# Shaping an antibody around a Bacteroides arginine loop

An arginine sits in a loop of the target, a Por secretion system C-terminal sorting domain-containing protein from Bacteroides, near strands bearing several valines. The binder that meets it is an antibody Fv. All structures here are computed rather than measured, as is every judgment of how a mutation affects binding.

Target sequence: MEEHKSVTVKVDKAAGKIYVDGVLPNATLCLYHIRGKVVEVKQTQEESASFDLPCAGEYVLVVTHALSAPVVKQLVIE

Starting design: VH: QVQLVQSGAEVKKPGASVKVSCKAFGYTFTDNDMHWVRQAPGQGLEWVGWIIVKYGVARYAQKFQGRVTMTRDTSISTAYMELSRLRSDDTAVYYCARQSDDTDYALDSWGQGTMVTVSS VL: DIQMTQSPSSVSASVGDRVTIACQASQYIDKYLNWYQQRPGKAPQLLIYKASSLQSGVPSRFSGSGSGTDFTLTINSLQPEDFATYYCQQNAGSSRTFGGGTKLEIK

Binder residues carry H: (heavy) or L: (light) and are numbered sequentially along each chain; target residues have no prefix. Each variant is compared with the baseline, the best design so far.

At the start, H:D104, H:Y105, L:Y32, L:N91 and L:R96 gather around R35, while CDR-H2 lies against Y32, G36, V38, V41 and V62.

## CDR-H3 and CDR-L3 beside the loop

The first variant combines H:D101K and H:Y105G. H:D101 has no lasting contact with the target, and H:Y105 rests on R35. The predicted interaction gains strength over the starting design, and both mutations enter the baseline.

H:K101 stays unengaged and H:G105 only grazes R35. H:D104 loses its bonds to R35 and L:S94 leaves I34, but H:Q99 now hydrogen-bonds to the I34 backbone, H:D33 meets Y32 and H:I52 reaches V60. Removing the ring may let the loop settle differently, though neither mutation can be credited alone.

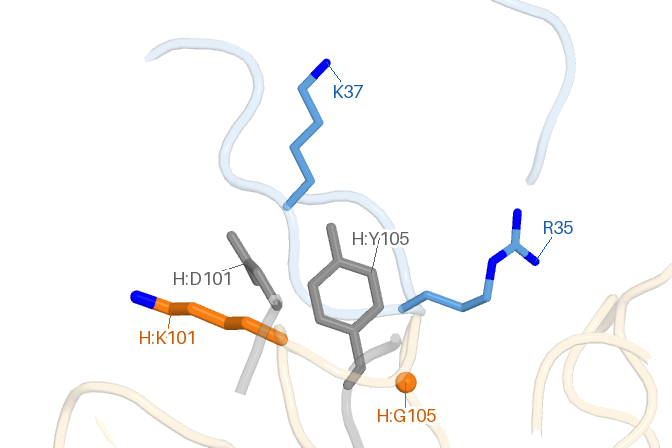
H:Y105G and H:D101K with R35 and K37, showing old side chains in gray, new ones in orange and target residues in blue. In every panel, a dashed line is a polar contact in that particular model; some don't hold up in repeat predictions, and the text doesn't count them.

In this baseline, L:S94 hydrogen-bonds to E58 and Q74, while L:R96 lies against I34 and bonds to its backbone. If L:S94Y and L:R96P are introduced, the predicted verdict for binding is impairment. The tyrosine covers I34 and Q74, but the proline makes no stable contact. Proline cannot donate the arginine's hydrogen bond, a plausible source of the loss.

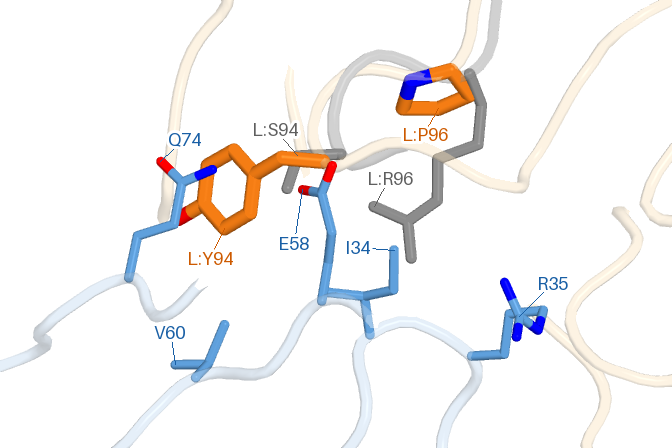
L:S94Y and L:R96P with I34, R35, E58 and Q74.

## The strand face and the edges of the loop

H:I52L and H:Y55F alter CDR-H2, where H:I52 touches Y32 and V60 and H:Y55 touches C30 and V62. The result is likely a far poorer binder than the baseline. The phenylalanine keeps its partners, but the leucine misses V60, and contacts from H:R59 to V72 and L:R96 to I34 loosen. Either the altered branching or the missing hydroxyl could be responsible.

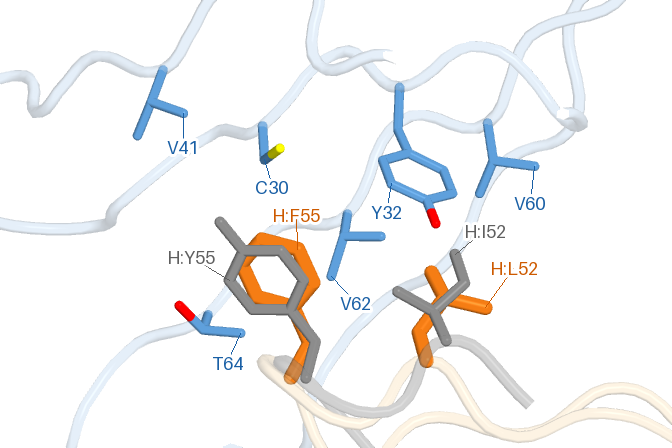
H:I52L and H:Y55F with C30, Y32, V60 and V62.

H:N32D changes a residue with no stable target contact, and its companion L:A92G trims one that brushes I34, R35 and E58. The modelled interaction loses much of its strength. Neither new residue engages firmly, and hydrogen bonds from H:Q99 to R35 and L:S94 to E58 drop out. Added charge or flexibility may be disturbing neighbouring residues.

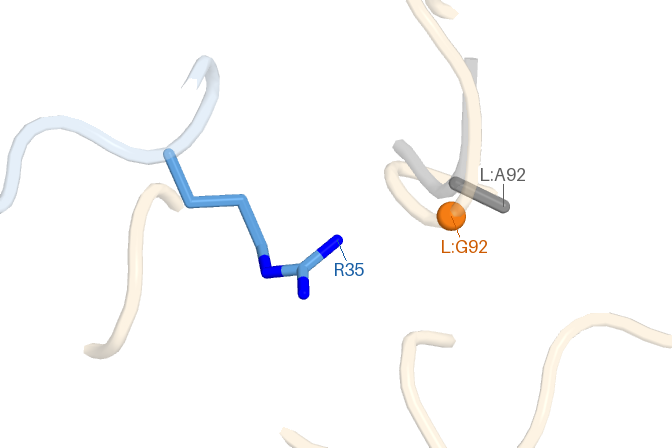
L:A92G beside R35.

H:Q99 lies against R35 and hydrogen-bonds to the backbone of I34 and R35. With H:Q99N, the computed verdict is severe impairment, and the model cannot place the binder reliably. Asparagine offers the same amide on a side chain one carbon shorter, which suggests that reach matters here.

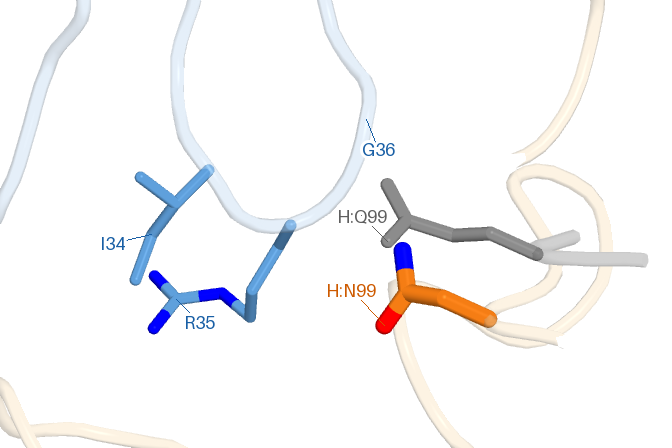
H:Q99N with I34, R35 and G36.

L:S94Y now comes alone, replacing the serine that bonds to E58 and Q74. This variant is likely on par with the baseline and is not kept. The ring contacts I34, E58, Y59 and Q74, and new hydrogen bonds reach the backbone of Y59 and L75, perhaps only repaying those the serine made. The tie points to L:R96P as the liability in the earlier pair.

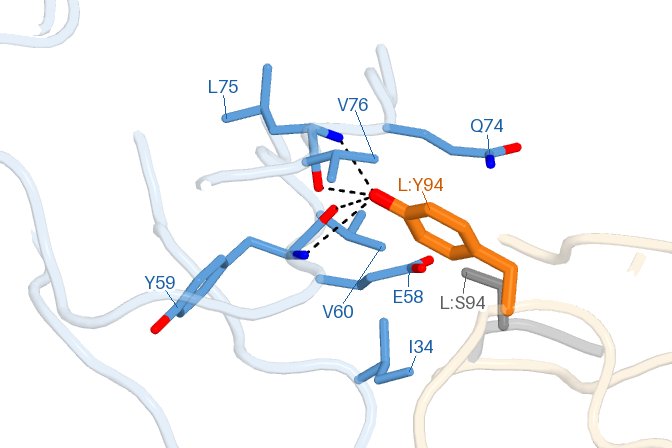
L:S94Y with I34, E58, Y59, Q74 and L75.

H:W50V shrinks a tryptophan that spans Y32 and I34. The predicted interaction weakens sharply against the baseline. Valine reaches neither residue, H:D33 lets go of Y32 and H:I52 leaves V60; a restored salt bridge from H:D104 to R35 does not compensate. The broad indole probably supports the packing around it as well as making its own.

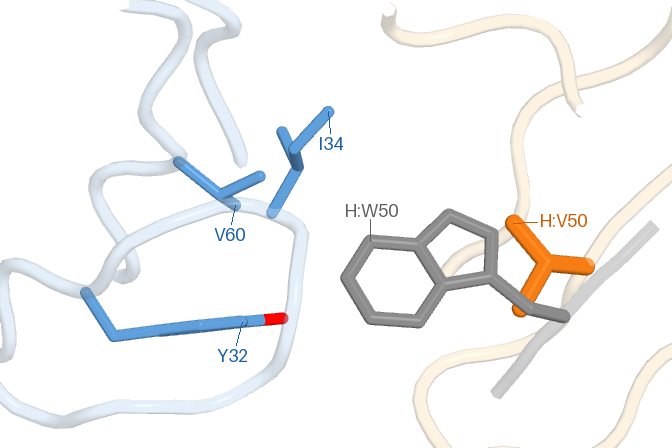
H:W50V with Y32, I34 and V60.

## The partners of Y32, I34 and R35

H:D33 touches and hydrogen-bonds to Y32, while L:N91 touches R35 and bonds to it through its own backbone. If H:D33F and L:N91D are introduced, binding is expected to suffer greatly. No dependable pose emerges. Phenylalanine cannot replace the bond to Y32, and aspartate adds a charge beside the loop, but their effects cannot be separated.

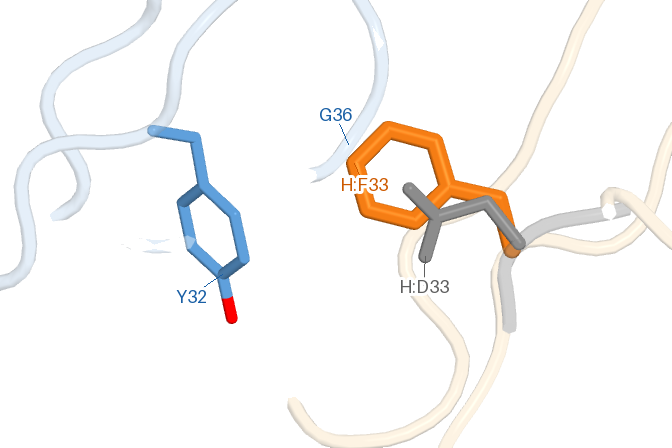
H:D33F with Y32 and G36.

L:Y32F removes the hydroxyl from a tyrosine that touches and hydrogen-bonds to R35, and L:S94P replaces the serine bonded to E58 and Q74. Together they likely make a much poorer binder. The new residues touch R35 and E58 respectively, but form no hydrogen bonds. Proline lacks even a backbone NH, and lost polar contacts at either position could explain the decline.

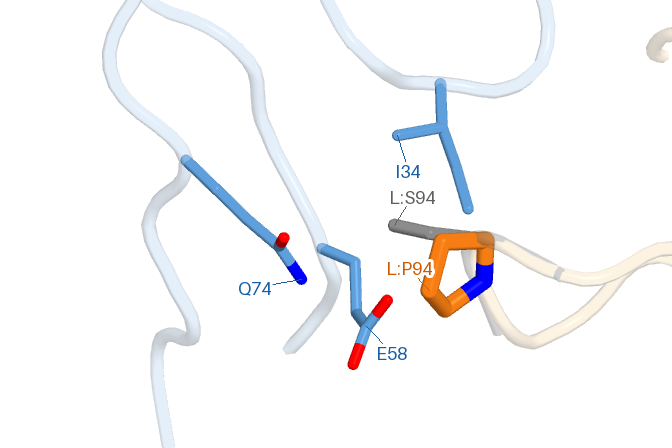
L:S94P with I34, E58 and Q74.

L:R96E reverses the charge of the residue that lies on I34 and bonds to its backbone. The computed interaction loses a great deal of strength, and the binder's placement becomes uncertain. An acid might look attractive near R35, but the arginine probably serves as a donor to a backbone carbonyl, a job glutamate cannot do.

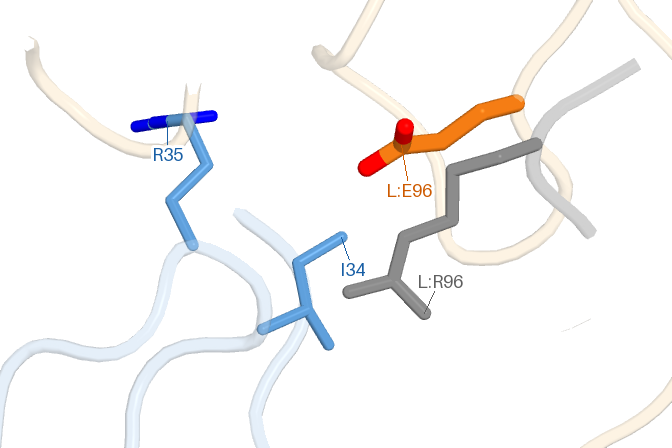
L:R96E with I34 and R35.

H:Y55 covers C30 and V62, and L:N91 holds R35. With H:Y55L and L:N91D, the predicted verdict is heavy impairment, with no pose firm enough to read contacts from. L:N91D has now appeared in two such variants, which makes it suspect, although losing the aromatic ring may also matter.

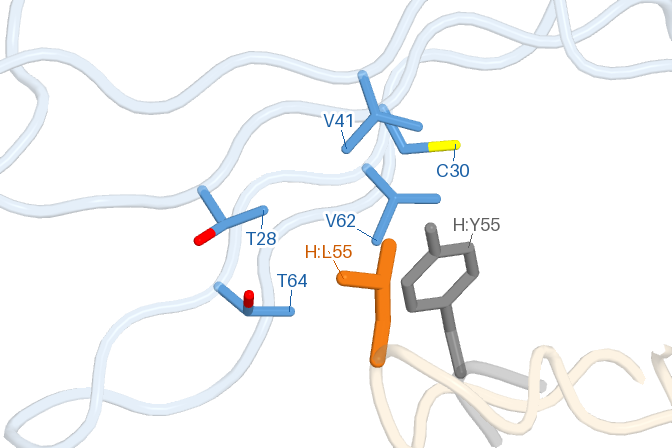
H:Y55L with C30, V41, V62 and T64.

L:A92Y puts a large ring where alanine skims I34, R35 and E58. It likely gives a poorer binder than the baseline. The tyrosine still only brushes I34 and R35, and H:R59 loses its packing against V72. The extra bulk seems to buy nothing, though the contacts do not clearly explain the loss.

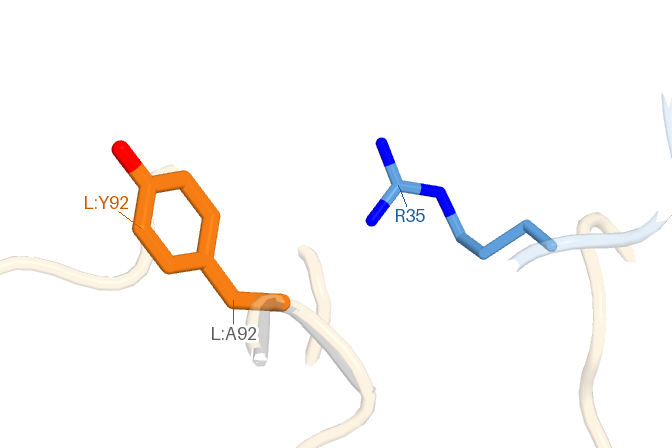
L:A92Y beside R35.

L:N91E, on its own, lengthens and charges the residue that lies against R35 and bonds to it through the backbone. The modelled interaction becomes far weaker, and no reliable pose is found. Together with the aspartate variants, this suggests that the position suits a neutral residue: an acid gains little from a nearby arginine unless the geometry lets them pair.

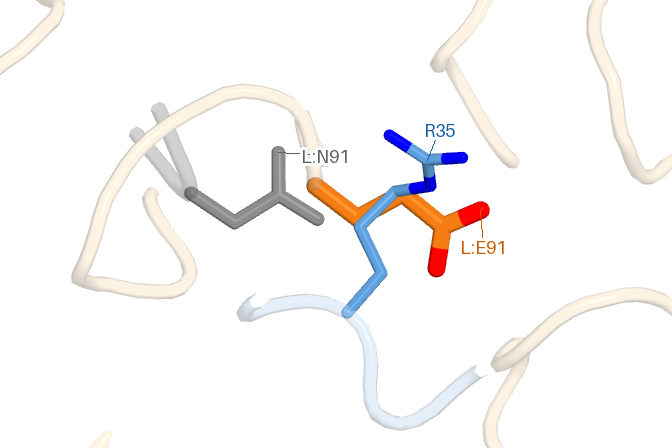
L:N91E beside R35.

## CDR-L3 against E58 and Q74

L:G93 makes only glancing contact with I34 and E58. If L:G93Q is introduced, the predicted verdict is improvement, and the mutation joins the baseline. Glutamine lies along E58, while L:S94 gives up its side-chain bond to E58 and keeps its backbone bond. The added contact surface probably outweighs that loss, and replacing glycine may also steady the loop.

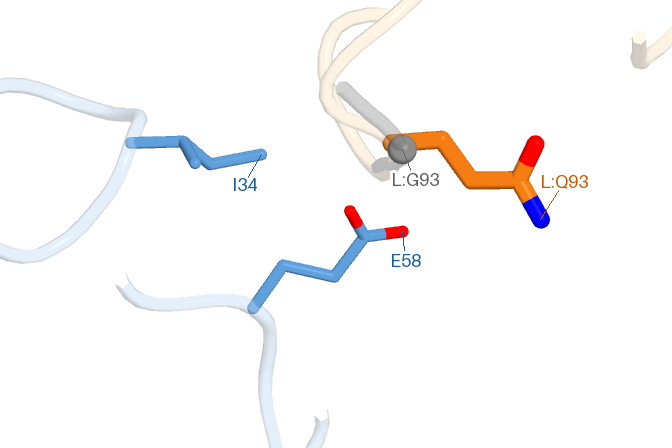
L:G93Q with I34 and E58.

L:S94L replaces the neighbouring serine, now held to E58 through its backbone. This is likely a better binder than the baseline, and it is carried forward. Leucine preserves that bond and settles against I34 and Q74, while H:W50 gains V60 and H:V57 gains P70. A medium-sized nonpolar side chain appears to suit this spot. Tyrosine only tied here, perhaps because of its bulk, though it was tried before L:G93Q.

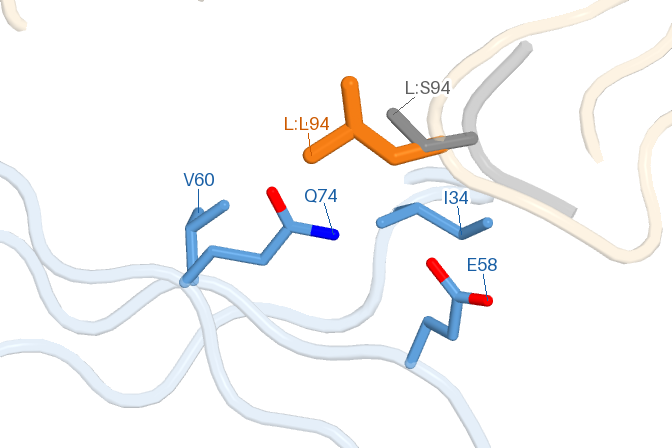
L:S94L with I34, E58, V60 and Q74.

## The heavy-chain loops

H:Y55F and H:G105A change the tyrosine over C30 and V62 and the glycine that grazes R35. The predicted interaction falls far below the baseline in strength. Phenylalanine keeps the same partners and alanine now presses on R35, but H:Q99 loses its hold on I34 and R35. The added methyl may crowd the loop. However, H:Y55F also belonged to an earlier, much poorer pair, so the cause remains open.

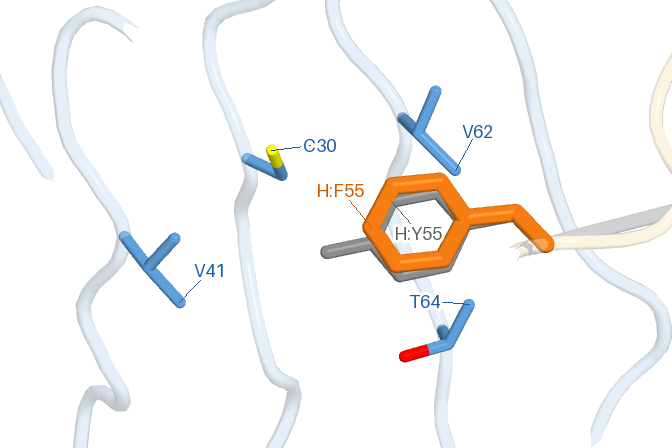
H:Y55F with C30, V41, V62 and T64.

H:G105P changes only that glycine at the edge of R35. The computed verdict is severe impairment, without a trustworthy pose. Proline adds bulk and restricts the backbone, so the position probably needs the space or the conformational freedom that glycine gives.

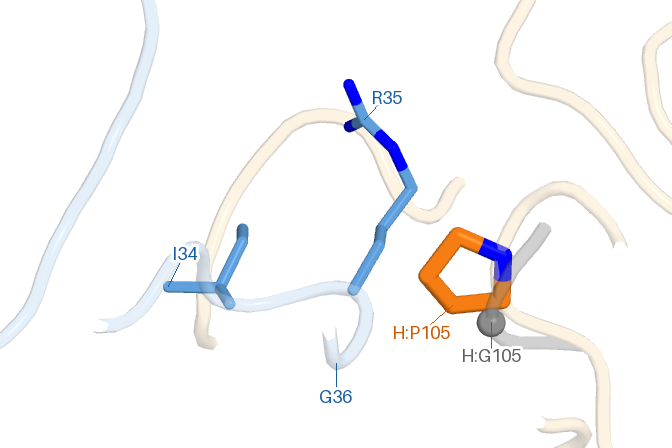
H:G105P laid onto the earlier design's pose, with I34, R35 and G36.

H:T103L replaces a CDR-H3 threonine that has no persistent target contact. The variant is likely on par with the baseline, which stays unchanged. Leucine finds no partner either, so its nonpolar surface presumably goes unused.

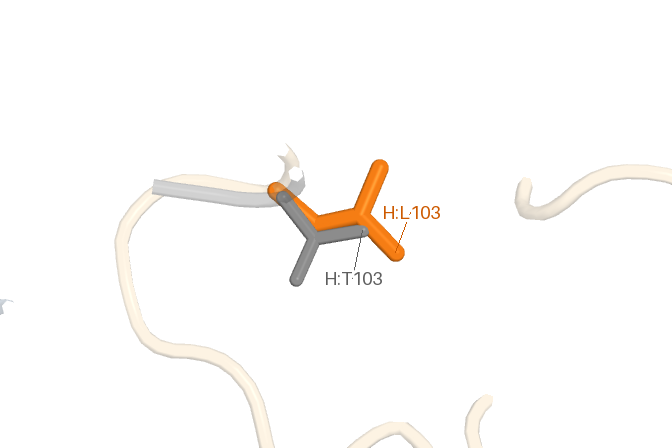
H:T103L, with no target residue close enough to be drawn.

## The interface as a whole

The best design carries H:D101K, H:Y105G, L:G93Q and L:S94L, and is predicted to bind far better than the start. In its confidently modelled interface, H:K101 touches G36 and H:D104 again forms a salt bridge with R35.

Final design: VH: QVQLVQSGAEVKKPGASVKVSCKAFGYTFTDNDMHWVRQAPGQGLEWVGWIIVKYGVARYAQKFQGRVTMTRDTSISTAYMELSRLRSDDTAVYYCARQSKDTDGALDSWGQGTMVTVSS VL: DIQMTQSPSSVSASVGDRVTIACQASQYIDKYLNWYQQRPGKAPQLLIYKASSLQSGVPSRFSGSGSGTDFTLTINSLQPEDFATYYCQQNAQLSRTFGGGTKLEIK

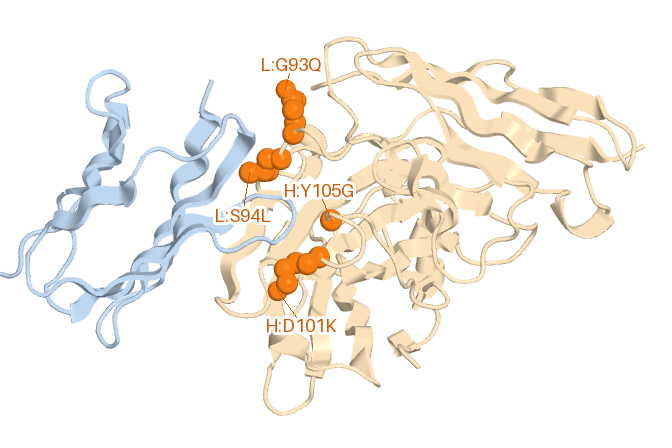
The whole final complex, with the target in pale blue, the binder in pale orange and side chains that differ from the start as orange spheres.

The predictions favor a binder that holds I34 and R35 by their backbone as well as their side chains. That calls for long hydrogen-bond donors at H:Q99 and L:R96, a neutral amide at L:N91 and glycine at H:G105. They also support keeping the hydrogen bonds of L:Y32 and H:D33, though these residues were changed only in pairs.

Over Y32 and the strand valines, they favor a broad aromatic at H:W50, with H:I52 and H:Y55 retained, again on paired evidence. Toward E58 and Q74, they favor glutamine at L:Q93 and a medium nonpolar residue at L:L94 whose backbone can still bond to E58.

They argue against acids in place of L:N91 or L:R96, prolines at the tested CDR-H3 and CDR-L3 positions, extra bulk at L:A92, and shorter side chains at H:W50 or H:Q99.